The target was a DUF6970 domain-containing protein from Bacteroidota.

Target sequence: MQTLIKKFEAEKVQNPPRSIYSYTYKSKTVYYVTAPCCDFFTDLYDENCNLIGHPDGGFTGKGDMKMPDFEKEKSNEKLIWTDSRK

Starting antibody Fv, numbered sequentially along each chain: VH: QVQLQQSGAELMKPGASVKISCKATGYTLTSHSMEWVKQRPGHGLEWIGEINPYRGTTHYNEKFKGKATFTADKSSNTAYMQLSSLTSEDSAVYYCARKVTEGGARWDYWGQGTSVTVSS VL: DIKMTQSPSSMYASLGERVTITCKASQDNGGWVNWFQQKPGKSPKTLIYRTDRLADGVPSRFSGSGSGQDYSLTISSLEYEDMGIYYCLQISEELTTFGSGTKLEIK

Predicted starting complex, target first:
Amino acid sequence: MQTLIKKFEAEKVQNPPRSIYSYTYKSKTVYYVTAPCCDFFTDLYDENCNLIGHPDGGFTGKGDMKMPDFEKEKSNEKLIWTDSRK
Amino acid sequence: QVQLQQSGAELMKPGASVKISCKATGYTLTSHSMEWVKQRPGHGLEWIGEINPYRGTTHYNEKFKGKATFTADKSSNTAYMQLSSLTSEDSAVYYCARKVTEGGARWDYWGQGTSVTVSS
Amino acid sequence: DIKMTQSPSSMYASLGERVTITCKASQDNGGWVNWFQQKPGKSPKTLIYRTDRLADGVPSRFSGSGSGQDYSLTISSLEYEDMGIYYCLQISEELTTFGSGTKLEIK
Repeated sequence: MQTLIKKFEAEKVQNPPRSIYSYTYKSKTVYYVTAPCCDFFTDLYDENCNLIGHPDGGFTGKGDMKMPDFEKEKSNEKLIWTDSRK
Repeated sequence: QVQLQQSGAELMKPGASVKISCKATGYTLTSHSMEWVKQRPGHGLEWIGEINPYRGTTHYNEKFKGKATFTADKSSNTAYMQLSSLTSEDSAVYYCARKVTEGGARWDYWGQGTSVTVSS
Repeated sequence: DIKMTQSPSSMYASLGERVTITCKASQDNGGWVNWFQQKPGKSPKTLIYRTDRLADGVPSRFSGSGSGQDYSLTISSLEYEDMGIYYCLQISEELTTFGSGTKLEIK
């Protein structure tokens, strides 16, 4: 988790600021990273901070279609971090 | 509270151009795509296209290419649609709407509509 | 291009009646269907997104279903406030297409 936050703090701040949420998905903790806008994909990371897919976003909102059940099966939402830089 | 406030009604002559504004309040314009819709009496709703105000990229319905042009102004938090070379076929109510793509694409807020009347 | 054929174009129904409105896509493009309600003199309002998901603040008497080319909106028990025009919408491959609309009136 801290690895992702440090990575994002080293990148140019986006507007709106990037946020990280944790969820329980298929009995594991996953980390959801918001997109800057619109037709960009969101990112989903596993417990070890490996990118595992893009659950939503894009023109249709379907993401990359690797986890079509994410919205239905996710639970236990927690806001972990929001980039506070301007 | 998210709100989309559109500019007022326009009475236009054929051949003119008109620019419709859609001012966003309650959120930052660059966080969501903006959709534009045409509604003529008896013709239902037609999608004109969308703008990604974060990058300035646009997607137009082929029917409206050359007719409609979208822009966005980050400093005023306002999206615009310009209609060119107006004819009576352009007389309609025009809406802006905000699109959300997280958790599946949907339009969650609509402007109040802008009536454009093109005199003959 | 996808065309959305909506039916019926208009209908009358009684209070408490179950109402079903359908949309047929001209082809299965894997798109999701949204449903909107427009009351007289008002902007459209989203009822259903992603074919079967209820939008926030929408009464539970509304539901959506469908897949492939065939989609429906159902009102389980019609209320006076449900009068208006209903539109389906498909978003797919950088194209967004509305159905022609269904005017719902109370007898």

All structures and binding effects described here were predicted by computation, and none was measured in a laboratory.

Round 1 put leucine in place of heavy Thr28, tyrosine in place of heavy Thr30 and phenylalanine in place of light Ile91. Both CDR-H1 threonines had grazed target Asn15, with Thr30 also brushing the Pro36–Cys38 loop, while Ile91 in CDR-L3 had rested against target Phe59 and Thr60. Predicted affinity was lower, and the starting design remained the running best. The complex could not be modelled reliably, so the contacts offered no explanation.

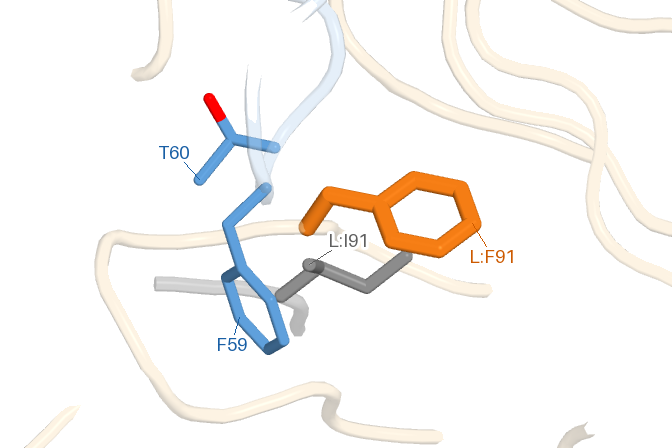
Phenylalanine in place of light Ile91 near target Phe59 and Thr60, with the old side chain gray, the new one orange and the target's residues blue. Throughout, dashed lines are the polar contacts of just the one model drawn; the text follows the consensus of the predictions, so the two can differ.

Round 2 introduced aspartate in place of both heavy Asn52 and light Ser92. Asn52, in CDR-H2, had lain against target Cys38 and hydrogen-bonded to target Asp39; Ser92 had only skimmed target Thr60. Predicted binding was improved, and both substitutions entered the running best. Heavy Asp52 kept the Cys38 contact but lost the hydrogen bond, and light Asp92 stayed peripheral. Target Asp39 now formed a salt bridge with heavy Lys99 and touched heavy Thr101, although it also lay near the like charge of heavy Glu50. The new ion pair may have outweighed these costs, but neither substitution was tested alone.

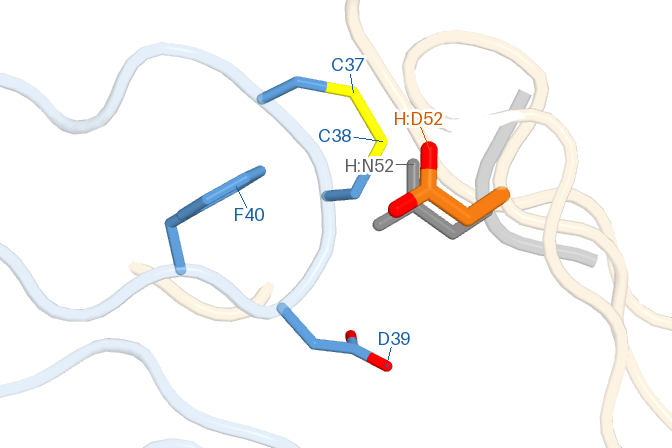
Aspartate in place of heavy Asn52, beside target Cys37, Cys38, Asp39 and Phe40.

Round 3 tried phenylalanine in place of heavy Thr30, tyrosine in place of heavy Asp52 and tyrosine in place of light Trp32. Thr30 had lightly touched target Asn15, Cys37 and Cys38, Asp52 had sat against Cys38, and Trp32 in CDR-L1 had covered target Gly61 and Lys62. This was a much poorer predicted binder and was dropped. No trustworthy pose emerged, leaving crowding near the cysteines and loss of the broad tryptophan surface as guesses only.

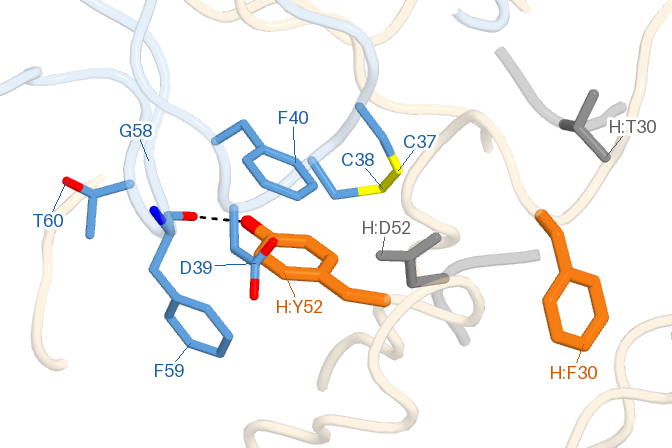
Tyrosine in place of heavy Asp52 and phenylalanine in place of heavy Thr30, with target Cys37–Phe40 and Gly58–Thr60.

In round 4, phenylalanine went in place of heavy His32, asparagine in place of light Arg53 and tryptophan in place of light Glu93. His32 had brushed the target's Cys37 and Cys38, Arg53 had just reached its Glu71, and Glu93 had leaned on its Phe59. The set was expected to reduce affinity and was not kept. Both new rings made only glancing contact, and Asn53 made none that lasted. Despite some gains elsewhere, backbone hydrogen bonds from heavy Ala105 to target Thr60 and from light Gly30 to target Lys62 disappeared, suggesting a looser hold on that loop.

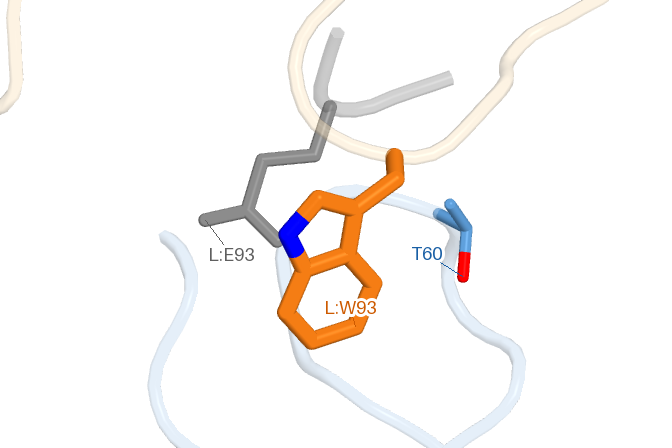
Tryptophan in place of light Glu93 near target Thr60, with the old binder laid onto the new pose.

Round 5 placed threonine in place of heavy Ala105, lysine in place of light Ile91 and tryptophan in place of light Asp92. Ala105, in CDR-H3, had nestled against target Thr60 with a backbone-to-backbone hydrogen bond. Ile91 had contacted target Phe59, and Asp92 had grazed both target residues. Predicted binding was reduced, so the running best stood. Thr105 hydrogen-bonded to the backbone of Thr60 and Gly61, Lys91 lay along Phe59 and Thr60, and Trp92 added little. However, heavy Thr101 lost its hold on target Asp39 and Gly57, which may have cost more than the new bonds supplied.

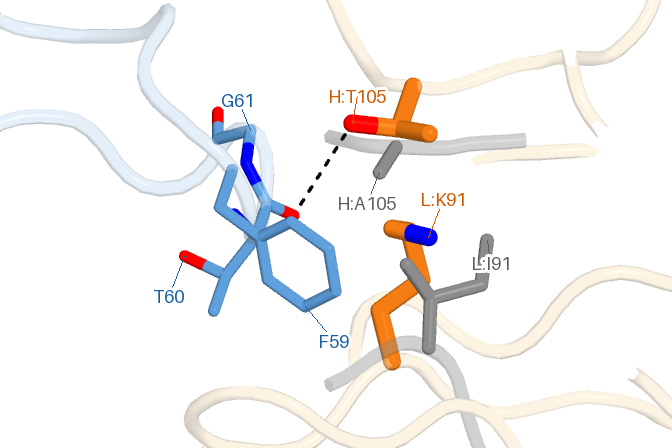
Threonine in place of heavy Ala105 and lysine in place of light Ile91, beside target Phe59, Thr60 and Gly61.

Round 6 combined proline in place of heavy Thr30, phenylalanine in place of heavy Gly103 and glutamate in place of light Arg50. Thr30 had skimmed target Asn15 and the cysteine pair, Gly103 had made a backbone hydrogen bond to target Asp56, and Arg50 in CDR-L2 had lain against target Glu71. Together they were predicted to be damaging and were discarded. Phe103 kept the backbone bond and reached target Tyr21 and Tyr32, while Pro30 remained marginal. Glu50 hardly touched Glu71, as might be expected of two acids, and the salt bridge from heavy Lys99 to target Asp39 was lost. These electrostatic changes could have masked any benefit from the ring.

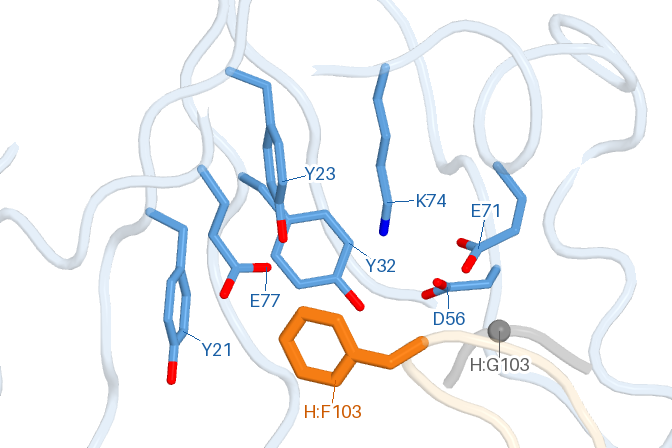
Phenylalanine in place of heavy Gly103, with target residues including Tyr21, Tyr32, Asp56 and Glu71.

Round 7 tested tyrosine in place of heavy Ser31, a CDR-H1 residue that had touched target Pro16. Predicted affinity was much higher, and this design became the running best. Tyr31 spread over both Asn15 and Pro16. New hydrogen bonds joined heavy Thr30 to Asn15, heavy Ser33 to target Asp39 and heavy Arg55 to the backbone of target Cys37, although heavy Tyr54 left Cys37 and Phe40. Aromatic rings stack well on proline, and this one probably buried surface that serine could not reach while helping its neighbors settle.

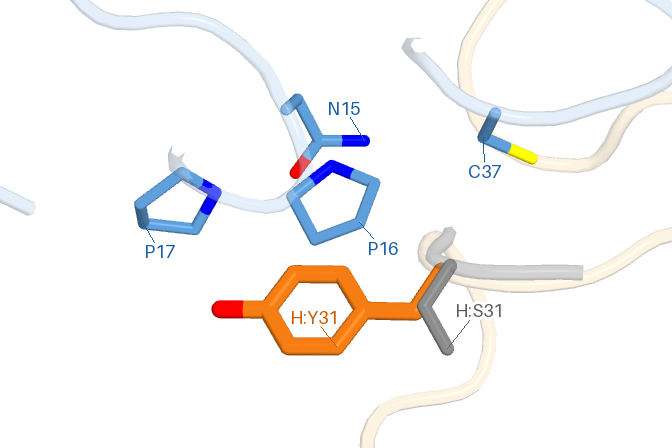
Tyrosine in place of heavy Ser31, beside target Asn15, Pro16, Pro17 and Cys37.

Round 8 put tryptophan in place of heavy Glu102, which had lain against target Thr34 and Thr42 and hydrogen-bonded to the backbone of target Ala35. The result was a poorer predicted binder and was set aside. Trp102 still touched both threonines but lacked the hydrogen bond. Heavy Thr101 and Ala105 also lost packing against target Gly57 and Thr60, so the bulky ring may have shifted CDR-H3 as well as removing a polar anchor.

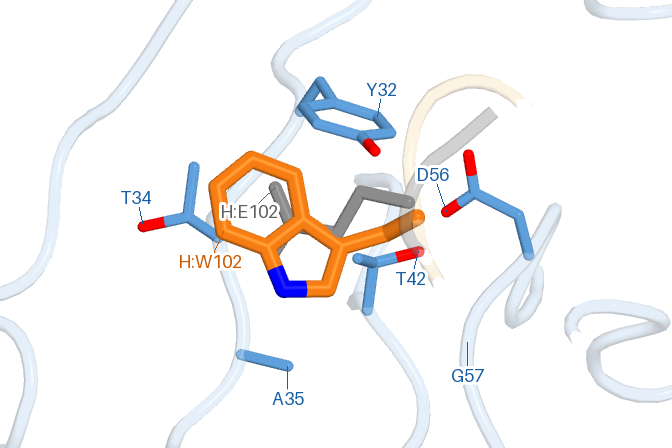
Tryptophan in place of heavy Glu102, with target residues including Thr34, Ala35 and Thr42.

Round 9 paired leucine in place of heavy Tyr31 with valine in place of heavy Pro53. The tyrosine had covered target Asn15 and Pro16, and the proline had grazed target Cys37 and Cys38. Predicted binding was sharply reduced, and neither substitution was retained. The pose was too uncertain to interpret. Losing the ring was a plausible cause, but removing proline could also have loosened CDR-H2.

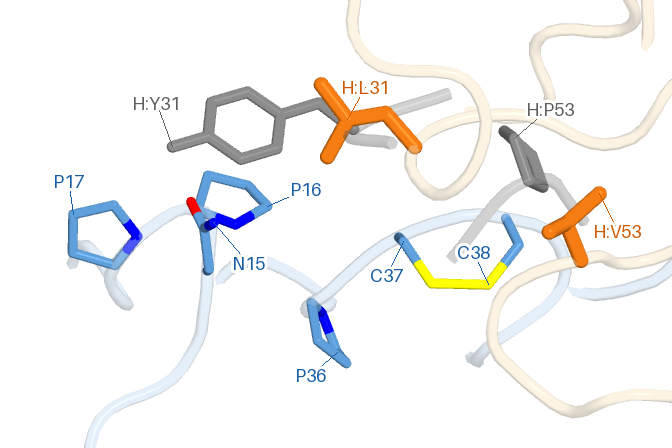
Leucine in place of heavy Tyr31 and valine in place of heavy Pro53, with target Asn15–Pro17 and Pro36–Cys38.

Round 10 brought asparagine in place of heavy Thr30, glutamine in place of heavy Ser33 and glutamate in place of light Thr96. Thr30 had hydrogen-bonded through its backbone to target Asn15, Ser33 had bonded to target Asp39, and Thr96 had brushed target Phe59. The combination was expected to reduce affinity greatly and was rejected. Asn30 made only faint contacts, Gln33 lay on target Cys38, and Glu96 pressed a charge against Phe59. Both hydrogen bonds vanished, as did the heavy Lys99 salt bridge, leaving target Asp39 near heavy Asp52. An acid deprived of its partners and facing another acid was a likely liability.

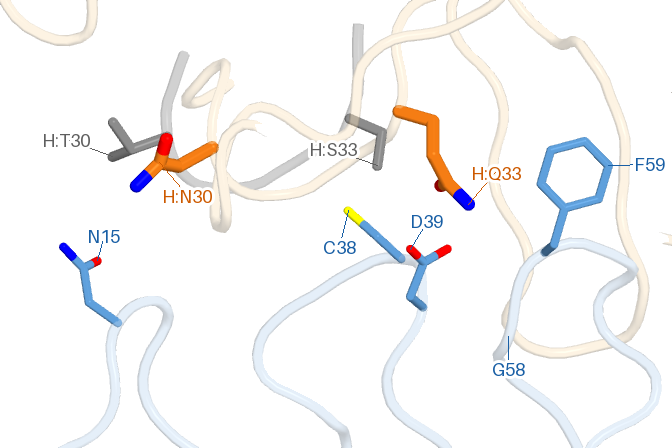
Glutamine in place of heavy Ser33 and asparagine in place of heavy Thr30, with target residues including Asn15, Cys38 and Asp39.

Round 11 used tyrosine in place of heavy Thr101, threonine in place of heavy Ala105 and glutamate in place of light Asp52. Thr101 had fitted against target Gly57 and hydrogen-bonded to the backbone there and at Cys38. Ala105 had contacted target Thr60, and light Asp52 had formed a salt bridge with target Lys72. Predicted affinity was far lower, leaving the running best as it was. Tyr101 lay on Cys38 and Asp39 without the old hydrogen bonds, Thr105 bonded to the backbone of target Gly61, and Glu52 found no stable partner. The loss of a close backbone fit and of an ion pair could each have contributed.

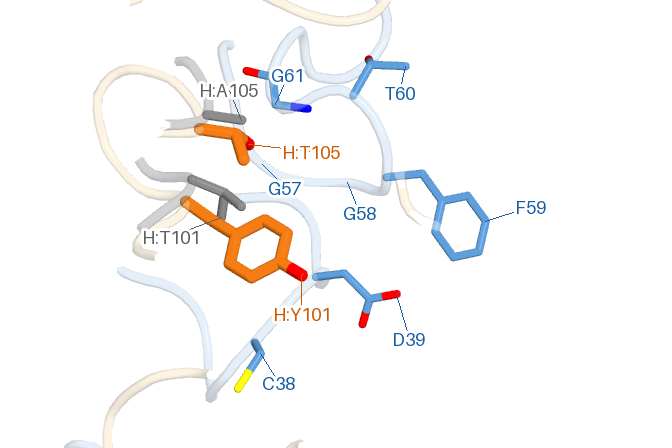
Tyrosine in place of heavy Thr101 and threonine in place of heavy Ala105, with target Cys38, Asp39 and Gly57–Gly61.

Round 12 tried aspartate in place of heavy Ala105, whose contact had been with target Thr60. This was predicted to be severely damaging and was not adopted. Asp105 kept that contact and hydrogen-bonded to the backbone of target Gly61, but heavy Thr101 came away from target Gly57 and heavy Ser33 from target Asp39. Burying a carboxylate is costly, and the new bond apparently repaid neither that cost nor the disturbance nearby.

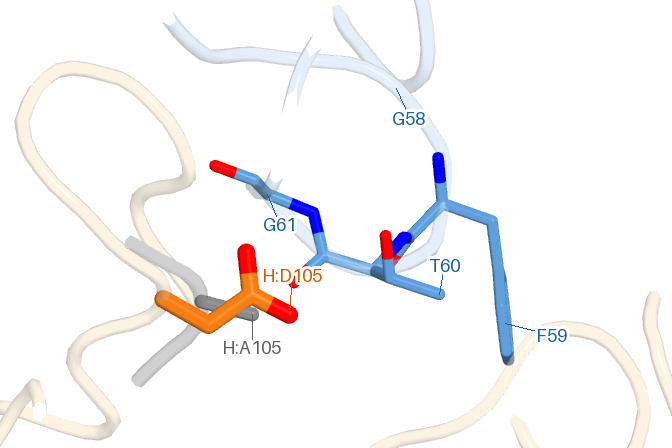
Aspartate in place of heavy Ala105, beside target Gly58, Phe59, Thr60 and Gly61.

Round 13 set arginine in place of heavy Tyr54, glutamine in place of heavy Glu102 and tyrosine in place of light Ile91. Tyr54 had rested on target Asn15, Glu102 had engaged target Thr34, Ala35 and Thr42, and Ile91 had contacted target Phe59. The design was a far poorer predicted binder and went no further. Gln102 preserved the glutamate's contacts, but Arg54 moved to target Cys37 and Tyr91 left Phe59. Heavy Thr30 and Arg55 also lost their hydrogen bonds. The contacts thus pointed toward heavy position 54 and light position 91, without clearing the glutamine.

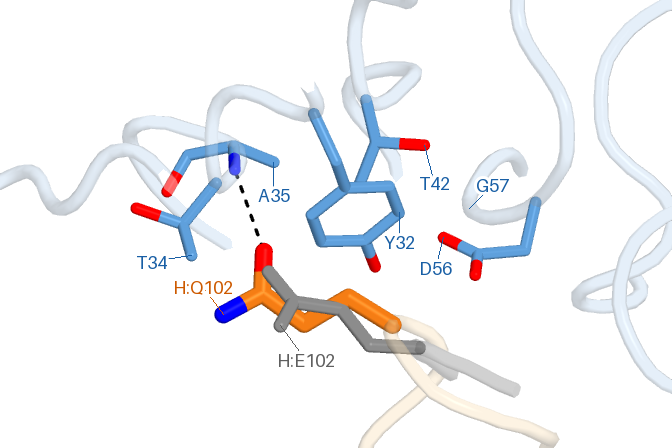
Glutamine in place of heavy Glu102, with target residues including Thr34, Ala35 and Thr42.

Round 14 introduced tyrosine in place of heavy His32, leucine in place of heavy Ala105 and aspartate in place of light Asn29. His32 had skimmed the target's cysteine pair, Ala105 had touched target Thr60, and Asn29 had made a backbone hydrogen bond to target Lys62. These substitutions were expected to enhance affinity, and all joined the running best. Heavy Tyr32 remained marginal, Asp29 kept the backbone bond, and Leu105 covered both Thr60 and Gly61. Heavy Thr101 gained contact with Gly61 while giving up its bond to target Cys38. Added nonpolar packing and an acid near Lys62 were both plausible benefits, though their effects could not be separated.

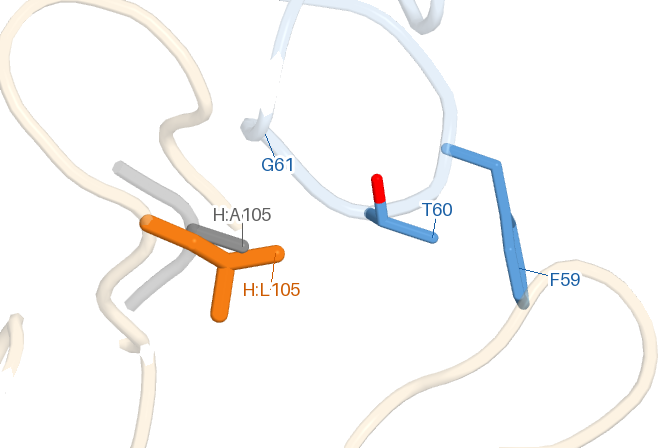
Leucine in place of heavy Ala105, beside target Phe59, Thr60 and Gly61.

Round 15 put serine in place of light Leu95, a CDR-L3 residue that had only grazed target Phe59. Predicted binding was essentially unchanged, and the running best kept its leucine. Serine made the same faint contact, suggesting that this side chain contributed little.

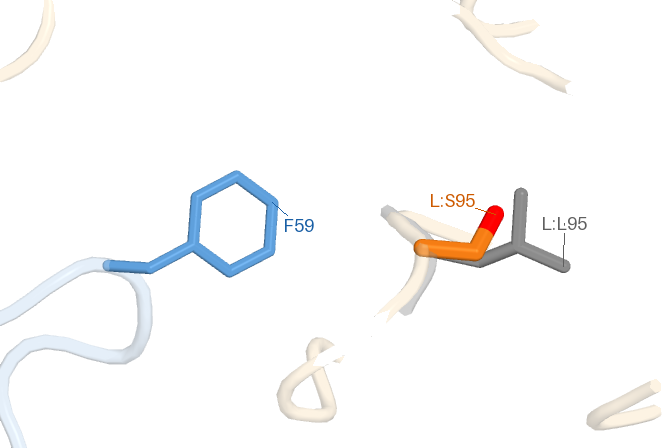
Serine in place of light Leu95, near target Phe59.

Round 16 placed serine in place of heavy Tyr31 and proline in place of heavy Glu102. Tyr31 had covered target Asn15 and Pro16, while Glu102 had touched target Thr34 and Thr42 and bonded to the Ala35 backbone. Predicted affinity was much lower, and the pair was discarded. Ser31 only brushed target Pro16 and Cys37, Pro102 only brushed target Tyr32 and Asp56, and heavy Thr101 lost its backbone bond to target Gly57. Both substitutions probably hurt, in keeping with rounds 7 and 8.

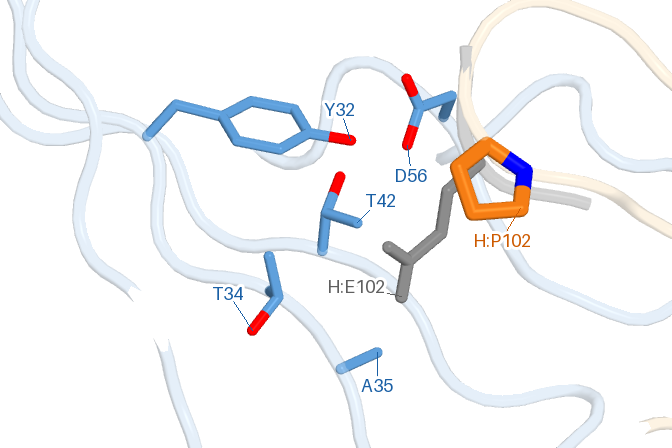
Proline in place of heavy Glu102, with target Tyr32, Thr34, Ala35, Thr42 and Asp56.

The overall best came from round 14. It carried heavy Tyr31, Tyr32, Asp52 and Leu105 with light Asp29 and Asp92, had a confidently modelled interface, and was a far better predicted binder than the start.

Final sequence: VH: QVQLQQSGAELMKPGASVKISCKATGYTLTYYSMEWVKQRPGHGLEWIGEIDPYRGTTHYNEKFKGKATFTADKSSNTAYMQLSSLTSEDSAVYYCARKVTEGGLRWDYWGQGTSVTVSS VL: DIKMTQSPSSMYASLGERVTITCKASQDDGGWVNWFQQKPGKSPKTLIYRTDRLADGVPSRFSGSGSGQDYSLTISSLEYEDMGIYYCLQIDEELTTFGSGTKLEIK

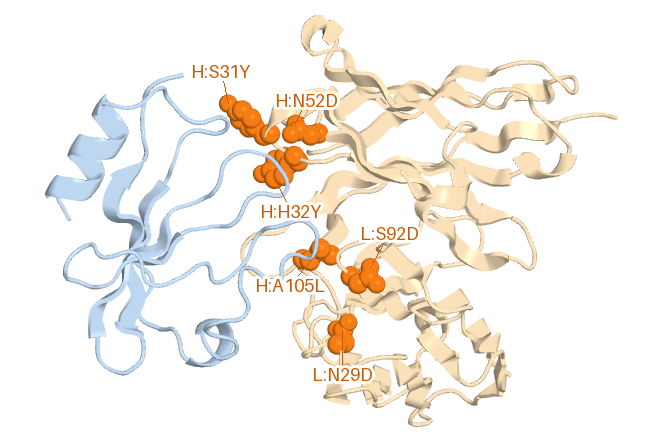
The whole final complex, with the target pale blue, the binder pale orange and side chains that differ from the start as orange spheres.

For this target, the predictions favored an aromatic ring at heavy position 31, over target Asn15 and Pro16, as the clearest single gain. In CDR-H3 they favored Lys99 paired with target Asp39, a compact Thr101 against target Gly57, a slender hydrogen-bonding side chain at 102 reaching the target's Ala35 backbone, and a nonpolar residue at 105 against target Thr60 and Gly61. The favored design enclosed target Phe59 with heavy Trp47, Glu50 and His59 and light Ile91, and laid light Trp32 over target Gly61 and Lys62. It also matched the target's helix, with light Arg50 and Arg53 at Glu71 and light Asp52 at Lys72.

The predictions most directly disfavored aspartate at heavy position 105 and tryptophan at heavy position 102. Evidence from combined substitutions also argued, less firmly, against aromatic rings at heavy positions 30 and 101 or light position 91, and against leaving target Asp39 without its salt bridge. New contacts were generally a poor trade when they came with a weaker fit to the target's Gly57–Lys62 loop.